# Editing an antibody Fv against HPr

The target is the phosphocarrier protein HPr from Bacillota: MVSKKFVIENEQGLHMRPAGVLAKAVTKFESDVTIVYEDKKINAKSLLNIIGACIKCGSEIELVCEGPDEEAALAHATELIESGLGE

The starting Fv, numbered sequentially along each chain: VH: QVQLQESGAGLVKPSETLSLTCGVAGGSGSIVIWSWIRQPPGKGLEWIGEIDDGGIINYNPSLKSRVTISVDTSKSQFSLKLSSVTAADTAVYYCARTEITDDLDFVFHYWGQGTLVTVSS VL: DIQMTQSPSILSASVGDRVTITCRASQSVYRDLAWYQQKPGKAPTLVIYDASSLKSGVPSRFSGTESGTEFTLTISSLQPDDFATYYCQQSYKYPYTFGQGTKLEIK

In silico complex, binder last:
Amino acid sequence: MVSKKFVIENEQGLHMRPAGVLAKAVTKFESDVTIVYEDKKINAKSLLNIIGACIKCGSEIELVCEGPDEEAALAHATELIESGLGE
Amino acid sequence: QVQLQESGAGLVKPSETLSLTCGVAGGSGSIVIWSWIRQPPGKGLEWIGEIDDGGIINYNPSLKSRVTISVDTSKSQFSLKLSSVTAADTAVYYCARTEITDDLDFVFHYWGQGTLVTVSS
Amino acid sequence: DIQMTQSPSILSASVGDRVTITCRASQSVYRDLAWYQQKPGKAPTLVIYDASSLKSGVPSRFSGTESGTEFTLTISSLQPDDFATYYCQQSYKYPYTFGQGTKLEIK
Repeated sequence: MVSKKFVIENEQGLHMRPAGVLAKAVTKFESDVTIVYEDKKINAKSLLNIIGACIKCGSEIELVCEGPDEEAALAHATELIESGLGE
Repeated sequence: QVQLQESGAGLVKPSETLSLTCGVAGGSGSIVIWSWIRQPPGKGLEWIGEIDDGGIINYNPSLKSRVTISVDTSKSQFSLKLSSVTAADTAVYYCARTEITDDLDFVFHYWGQGTLVTVSS
Repeated sequence: DIQMTQSPSILSASVGDRVTITCRASQSVYRDLAWYQQKPGKAPTLVIYDASSLKSGVPSRFSGTESGTEFTLTISSLQPDDFATYYCQQSYKYPYTFGQGTKLEIK
């Protein structure tokens, strides 16, 4: 199990475009990928679950990866989050 | 089947506003994004901008100061306005639809037939 | 903006030939690369998405590959219907950008 914390800087939060970019980035990995936000556990492979969490600009999240490729999943997701999730 | 149709004036005078609508027929309960893309005659494609189901709009920065995209859900239409046009804005204008499925691909799955807009005195 | 550079600009080939069209991104776009086919006077149509996945209904003679920032579209045995202009497009980051196009002509 590996994890990293992020502050979401997308102006509209994790709305459809950045949520879709994040979900696509992690869906290809076998590991479970979970967003922890305000004591909620959100399936990061689900566009609808991410959008439904209403994660706003400035929010802190923790991305938790657990599985055979957990380090690669976290590394790839980190690159995309730090690059603005398509924005 | 999803069908897209562009409509609007084919001739616009310099400095005026280009105005197009895209009528949408068919489609499903998919999450969708509606886009405008243009192609100057004999040249390549340029993405203008998009509006998603949540009403979030994104514009190409090169056009952002002149472009407005909007949707009228009661008429199943979305619209493009491009202000202060010049001859450089002469192009075929396409509306396009992106369907977000489990593949999570932000590509243009369906295109209208396109409409030529000529900017000329 | 991410620049997409296609080569060649024009490709002449005969029915039955194997052809390859190349698209290079100015930075990593991961697998967020699509290919479109456009015939004169018509809208583009999607051929390949996610670098290598065929859109439903596209003949299996079309294939896509990627290596780093270089992407290829291959047609294994050209048919008359395949003579068109081909565009790549990245969907990794706004603004979405297209290559300049490759016109595939009959020899």

All structures and binding outcomes here are predictions from modeled complexes, not measurements.

## VH Asp103Asn and VL Asp32Asn/Tyr96Phe

How does VH Asp103Asn with VL Asp32Asn/Tyr96Phe change binding?

It boosts predicted binding over the start, making this design the running best. VL Phe96 still packs against HPr Arg17 but lacks tyrosine's hydrogen bond, and the arginine gains a salt bridge to VH Glu50, which may compensate. VL Asn32 trades a salt bridge with HPr Lys24 for a hydrogen bond, while VH Asn103 makes no lasting contact. No single edit can be credited.

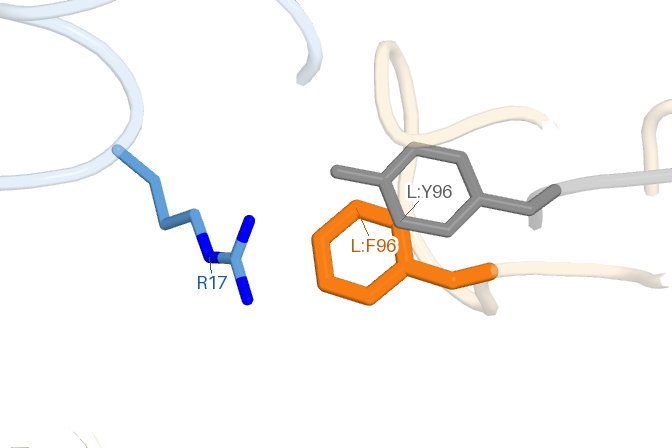
VL Tyr96Phe beside HPr Arg17, with the old side chain gray, the new one orange and the target blue. Throughout, dashed lines are the polar contacts of just the one model drawn; the text follows the consensus of the predictions, so the two can differ.

## VH Leu104Trp/Phe106His

Should VH Leu104Trp/Phe106His bind worse than the running best?

Yes, it is predicted to bind far worse. In CDR-H3, Leu104 lay against HPr Ala23, Lys24 and Leu47, and Phe106 against HPr Met16, Arg17, Gly20 and Leu47. Tryptophan may be too bulky or histidine too polar for this helical surface, but the variant cannot be placed reliably.

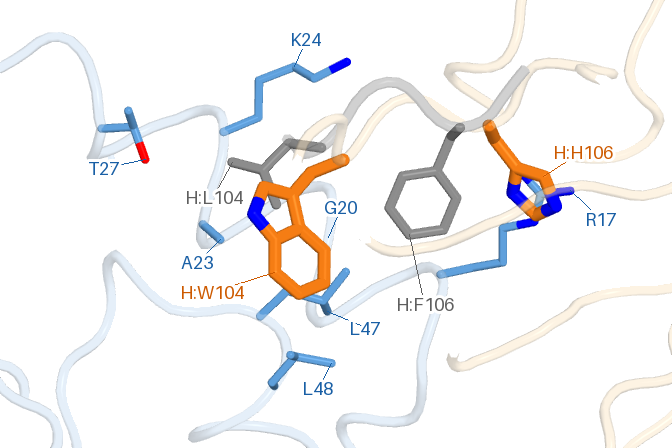
VH Leu104Trp/Phe106His laid onto the earlier pose, near HPr Arg17, Gly20, Lys24 and Leu47.

## VH Glu50Val and VL Tyr94Glu

Should I expect VH Glu50Val with VL Tyr94Glu to boost binding?

No, expect a steep decline. The edits remove the VH carboxylate paired with HPr Arg17 and the VL ring resting on HPr Arg17 and Glu87. The new glutamate might also repel HPr Glu87, though no trustworthy pose emerges to show it.

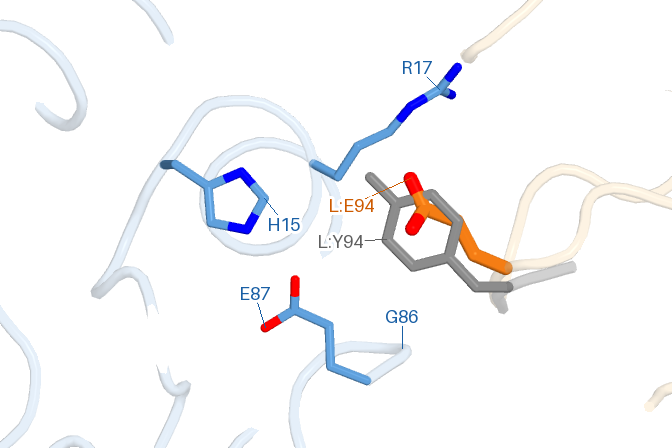
VL Tyr94Glu laid onto the earlier pose, near HPr Arg17, Gly86 and Glu87.

## VL Ala51Val/Tyr92Phe

Is binding impaired by VL Ala51Val/Tyr92Phe?

Not at all; predicted binding is enhanced, and both edits carry forward. In CDR-L3, Phe92 keeps tyrosine's contacts with HPr Val21 and Leu80, though not Gly86. Shedding a hydroxyl may suit that hydrophobic patch, but VL Val51 has no stable target contact, and the contacts leave the gain largely unexplained.

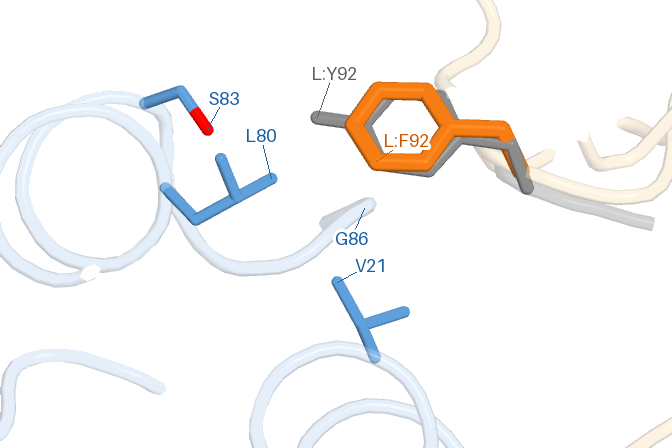
VL Tyr92Phe beside HPr Val21, Leu80 and Gly86.

## VH Ile57Thr/Ile100Trp and VL Ser91Thr

What does VH Ile57Thr/Ile100Trp with VL Ser91Thr do to binding?

It erodes predicted binding. VH Ile100 touched HPr Met16, whereas tryptophan reaches HPr Gly20 and Leu47. VH Leu104 meanwhile loses HPr Ala23 and Leu47, suggesting that the large ring crowds it out. Neither threonine makes much contact.

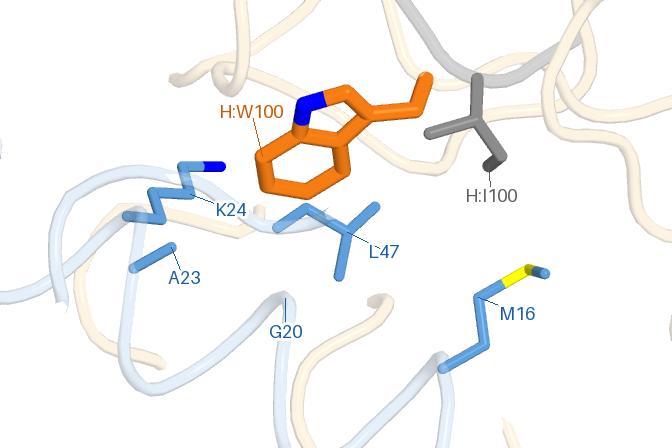
VH Ile100Trp beside HPr Met16, Gly20 and Leu47.

## VH Asp52Phe/Phe106Trp and VL Asp50Tyr

Would VH Asp52Phe/Phe106Trp with VL Asp50Tyr bind worse than the running best?

Yes, far worse by prediction. VL Asp50 formed a salt bridge with HPr Lys24, which tyrosine cannot do. Both VH positions already touched HPr Met16, so larger side chains may not fit. Without a dependable pose, these explanations remain tentative.

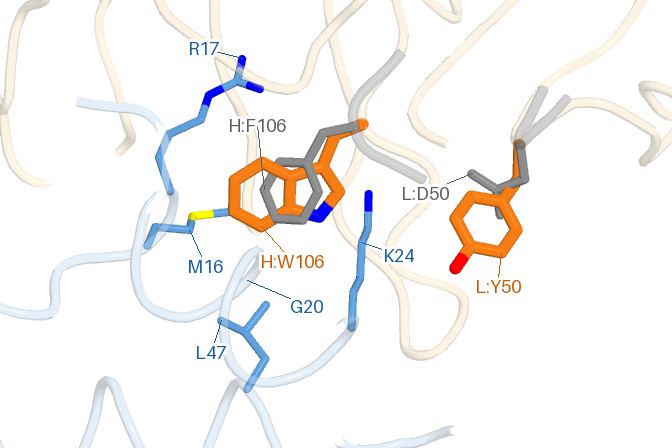
VH Phe106Trp and VL Asp50Tyr with HPr Met16, Arg17, Gly20 and Lys24.

## VH Phe106Tyr and VL Tyr30His

Is a boost likely from VH Phe106Tyr with VL Tyr30His?

No, expect a decline. VH Tyr106 retains its packing and adds a hydrogen bond to the HPr Met16 backbone. In CDR-L1, however, Tyr30 covered HPr His76, Glu79 and Leu80 and hydrogen-bonded to the glutamate, while histidine reaches only the leucine. That loss may outweigh the new bond.

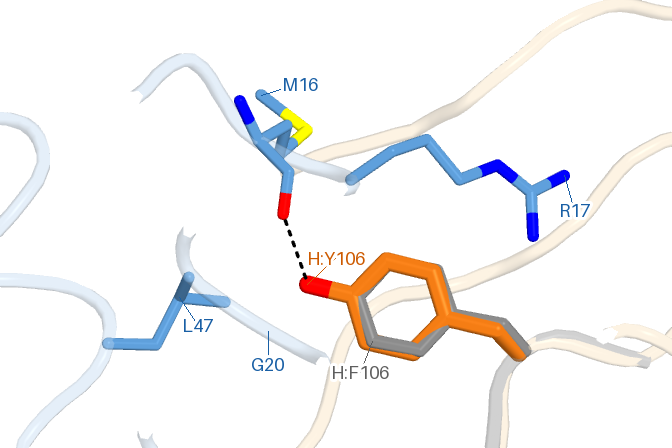
VH Phe106Tyr beside HPr Met16, Arg17 and Gly20.

## VH Ile56Gln/Leu104Glu and VL Phe96Asp

Does VH Ile56Gln/Leu104Glu with VL Phe96Asp impair binding?

Yes, modeled binding is impaired. VH Glu104 gives up leucine's contacts with HPr Ala23, Lys24 and Leu47, and VH Gln56 keeps HPr Gln12 but loses His15. VL Asp96 gains a salt bridge to HPr Arg17, apparently too little to repay the lost packing.

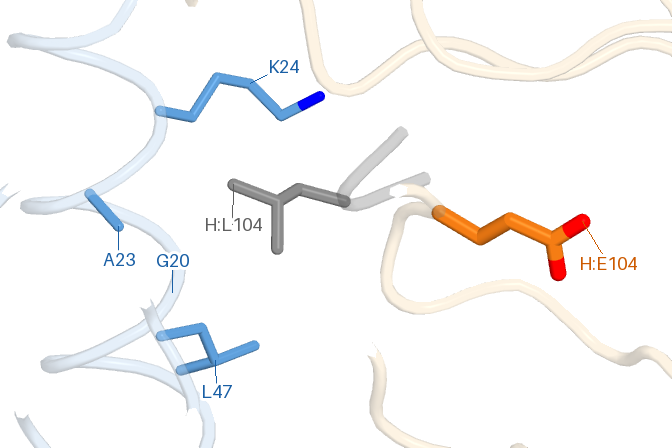
VH Leu104Glu with HPr Ala23, Lys24 and Leu47.

## VH Gly29Ala/Ile33Leu/Asn58Ser

How does VH Gly29Ala/Ile33Leu/Asn58Ser affect binding?

It boosts predicted binding, and this design becomes the running best. In CDR-H1, Leu33 keeps HPr Met16 but releases Arg17, while VH Ala29 and Ser58 have no persistent target contact. Elsewhere, VH Ile31 and Ile100 take over HPr Leu47 from VH Leu104. The benefit may come from this repacking, but no edit is isolated.

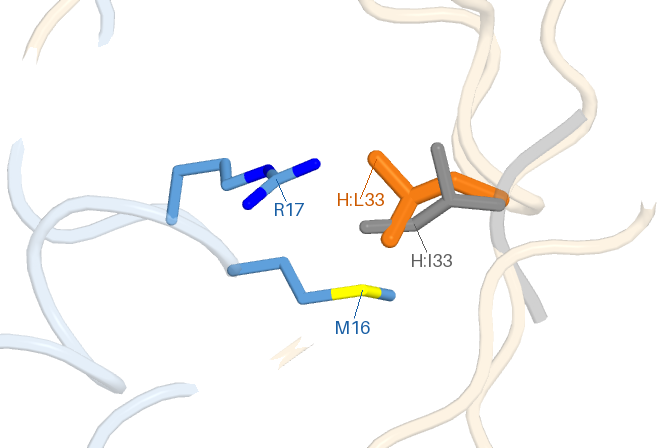
VH Ile33Leu beside HPr Met16 and Arg17.

## VH Leu33Ile/Leu104Asp and VL Phe92Leu

Should VH Leu33Ile/Leu104Asp with VL Phe92Leu bind less well than the running best?

Yes, computed binding is much weaker. VH Leu104 rested on HPr Ala23, Lys24 and Thr27, whereas the charged aspartate only grazes the lysine. VL Leu92 keeps HPr Val21 but loses Leu80 and Gly86. Although VH Ile33 regains HPr Arg17, thinner packing at two sites probably dominates.

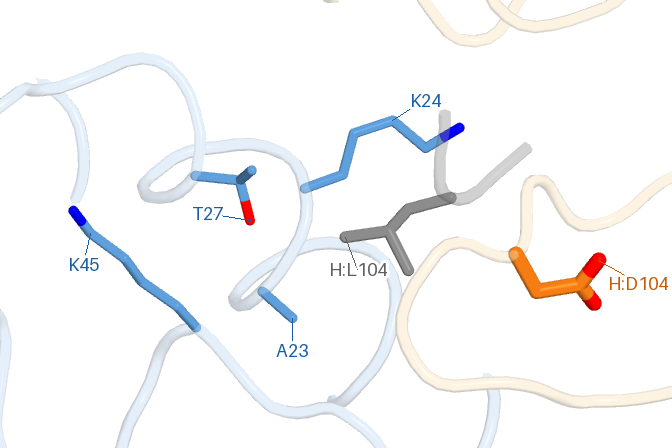
VH Leu104Asp with HPr Ala23, Lys24 and Thr27.

## VH Glu50Gln/Leu104Glu and VL Asn32Asp

Can I expect stronger binding from VH Glu50Gln/Leu104Glu with VL Asn32Asp?

No, expect a large decline. The Fv adopts a different pose, in which VH Gln50 lacks the salt bridge to HPr Arg17 and VH Glu104 loses leucine's packing. VL Asp32 pairs with that arginine, whereas asparagine touched HPr Lys24. Losing two anchors may explain the shift.

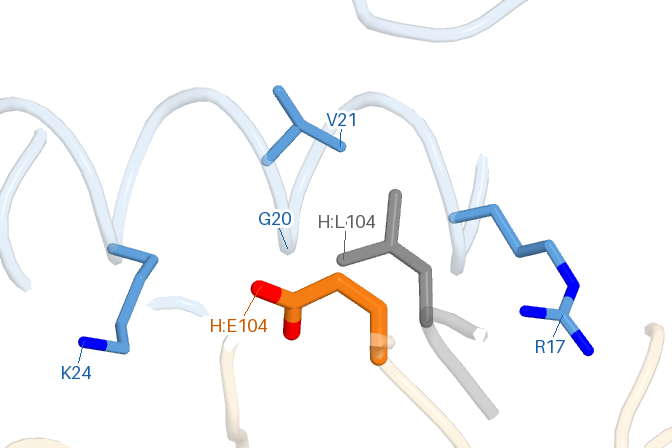
VH Leu104Glu near HPr Arg17, Gly20, Val21 and Lys24, with the old binder laid onto the new pose.

## VH Ile56Val and VL Phe92Tyr/Tyr94Thr

Is binding weakened by VH Ile56Val with VL Phe92Tyr/Tyr94Thr?

No, predicted binding is roughly preserved, and the running best stays. VH Val56 still meets HPr Gln12 and His15, and VL Tyr92 matches phenylalanine's contacts. VL Thr94 loses the ring's packing on HPr Arg17 and Glu87 but keeps the backbone hydrogen bond to HPr Gly86, which may matter more.

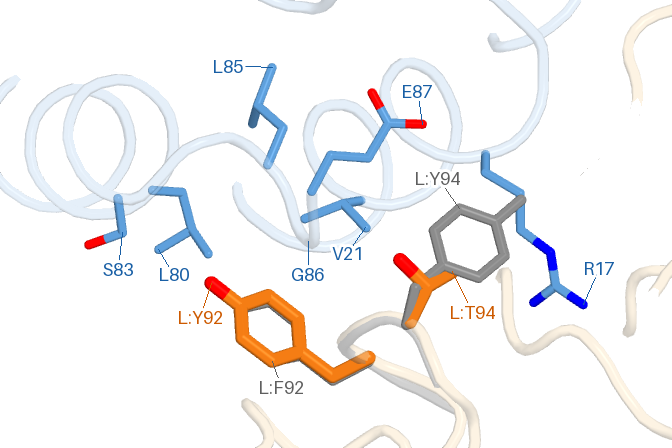
VL Phe92Tyr/Tyr94Thr with HPr Arg17, Val21, Leu80, Gly86 and Glu87.

## VL Arg31Phe/Lys93Ser

What happens to binding with VL Arg31Phe/Lys93Ser?

It is predicted to erode sharply. VL Arg31 only brushed HPr Lys24, and phenylalanine instead meets HPr Lys28. VL Ser93 touches HPr Gly86 as lysine did, while VH Leu104 loses HPr Thr27. These modest changes do not explain the drop, though removing two positive charges might contribute.

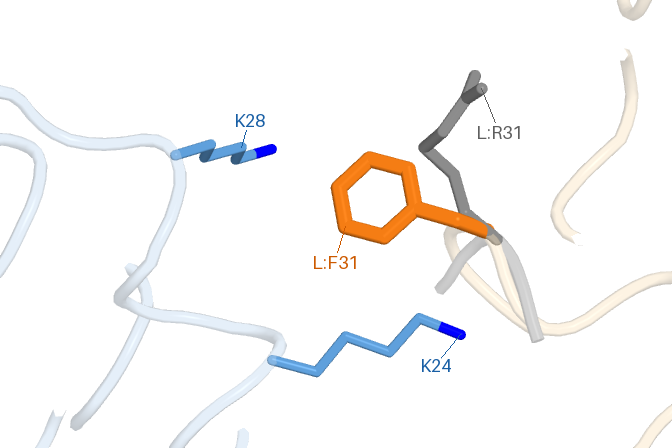
VL Arg31Phe with HPr Lys24 and Lys28.

## VH Leu33Val/Phe106Asn and VL Phe96His

Would VH Leu33Val/Phe106Asn with VL Phe96His fall below the running best?

Yes, it is expected to bind far worse. VH Asn106 swaps packing across HPr Met16, Arg17 and Gly20 for a hydrogen bond to the arginine, which VL His96 scarcely reaches. VH Val33 retains HPr Met16. Polar groups seem poor substitutes for the two phenyl rings.

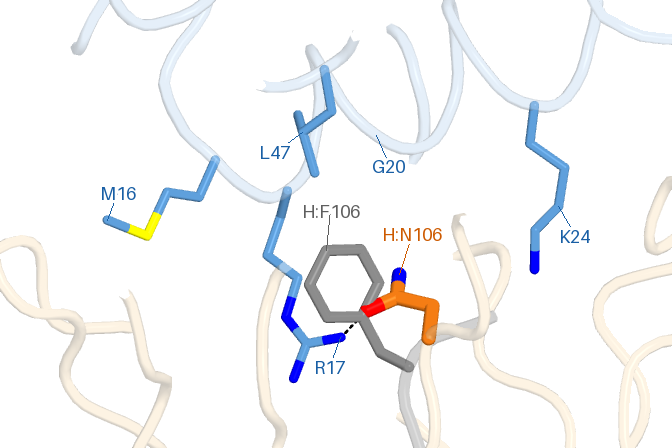
VH Phe106Asn with HPr Met16, Arg17 and Gly20.

## VH Ala29Gly/Leu33Ile and VL Lys55Glu

Should I expect a boost from VH Ala29Gly/Leu33Ile with VL Lys55Glu?

No, expect a decline. VH Ile33 regains HPr Arg17, and the other edited positions stay off the target. VH Asn103 and Asp105 lose their hydrogen bond and salt bridge to HPr Lys24, although VL Asn32 gains a hydrogen bond there. An indirect loosening of CDR-H3 is plausible.

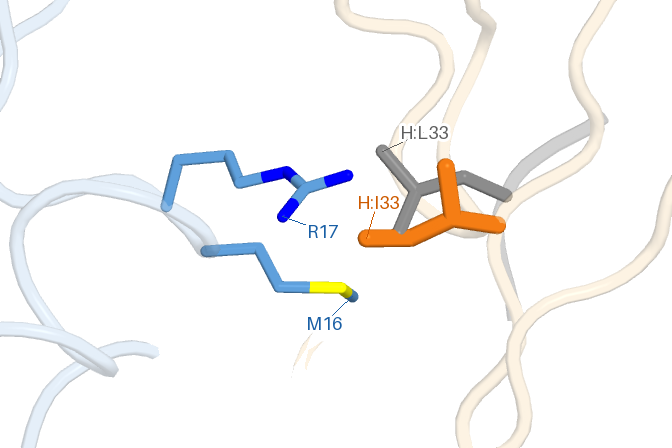
VH Leu33Ile beside HPr Met16 and Arg17.

## What does HPr want from a binder?

The best design carries VH Gly29Ala/Ile33Leu/Asn58Ser/Asp103Asn and VL Asp32Asn/Ala51Val/Tyr92Phe/Tyr96Phe, and is predicted to bind far better than the start: VH: QVQLQESGAGLVKPSETLSLTCGVAGGSASIVLWSWIRQPPGKGLEWIGEIDDGGIISYNPSLKSRVTISVDTSKSQFSLKLSSVTAADTAVYYCARTEITDNLDFVFHYWGQGTLVTVSS VL: DIQMTQSPSILSASVGDRVTITCRASQSVYRNLAWYQQKPGKAPTLVIYDVSSLKSGVPSRFSGTESGTEFTLTISSLQPDDFATYYCQQSFKYPFTFGQGTKLEIK

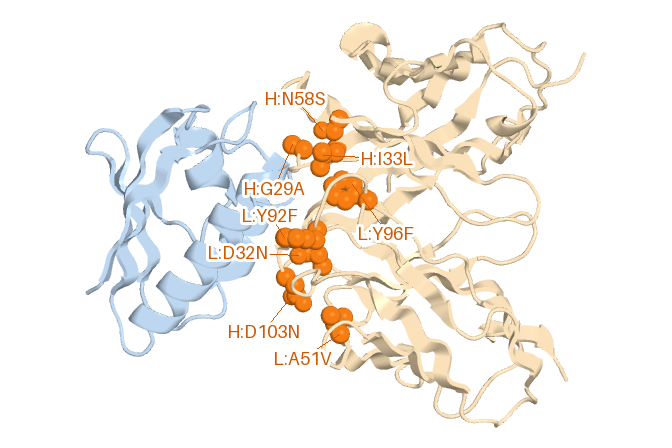
The final complex, with HPr pale blue, the Fv pale orange and side chains that differ from the start as orange spheres.

The predictions favor hydrophobic packing on HPr's helices: aliphatic VH Ile31, Leu33 and Ile100 around HPr Met16 and Leu47, VH Leu104 against HPr Ala23, Lys24 and Thr27, and phenylalanines at VH 106 and VL 96 against HPr Arg17. They also favor acidic partners for the target's basic residues, with VH Glu50 meeting HPr Arg17, and VH Asp105 and VL Asp50 meeting HPr Lys24. VL Tyr30 and an aromatic ring at VL 92 cover HPr Leu80, while smaller side chains appear tolerable at VH 56 (valine) and VL 94 (threonine).

Judging from combined edits, the predictions disfavor acids at VH 104, tryptophan at the CDR-H3 positions tried, removal of VH Glu50 or VL Asp50, and replacement of VL Arg31 and Lys93 together. Designs that give up nonpolar packing at VH 104 or 106 for a polar side chain fare worse in the models, even when new hydrogen bonds or salt bridges appear.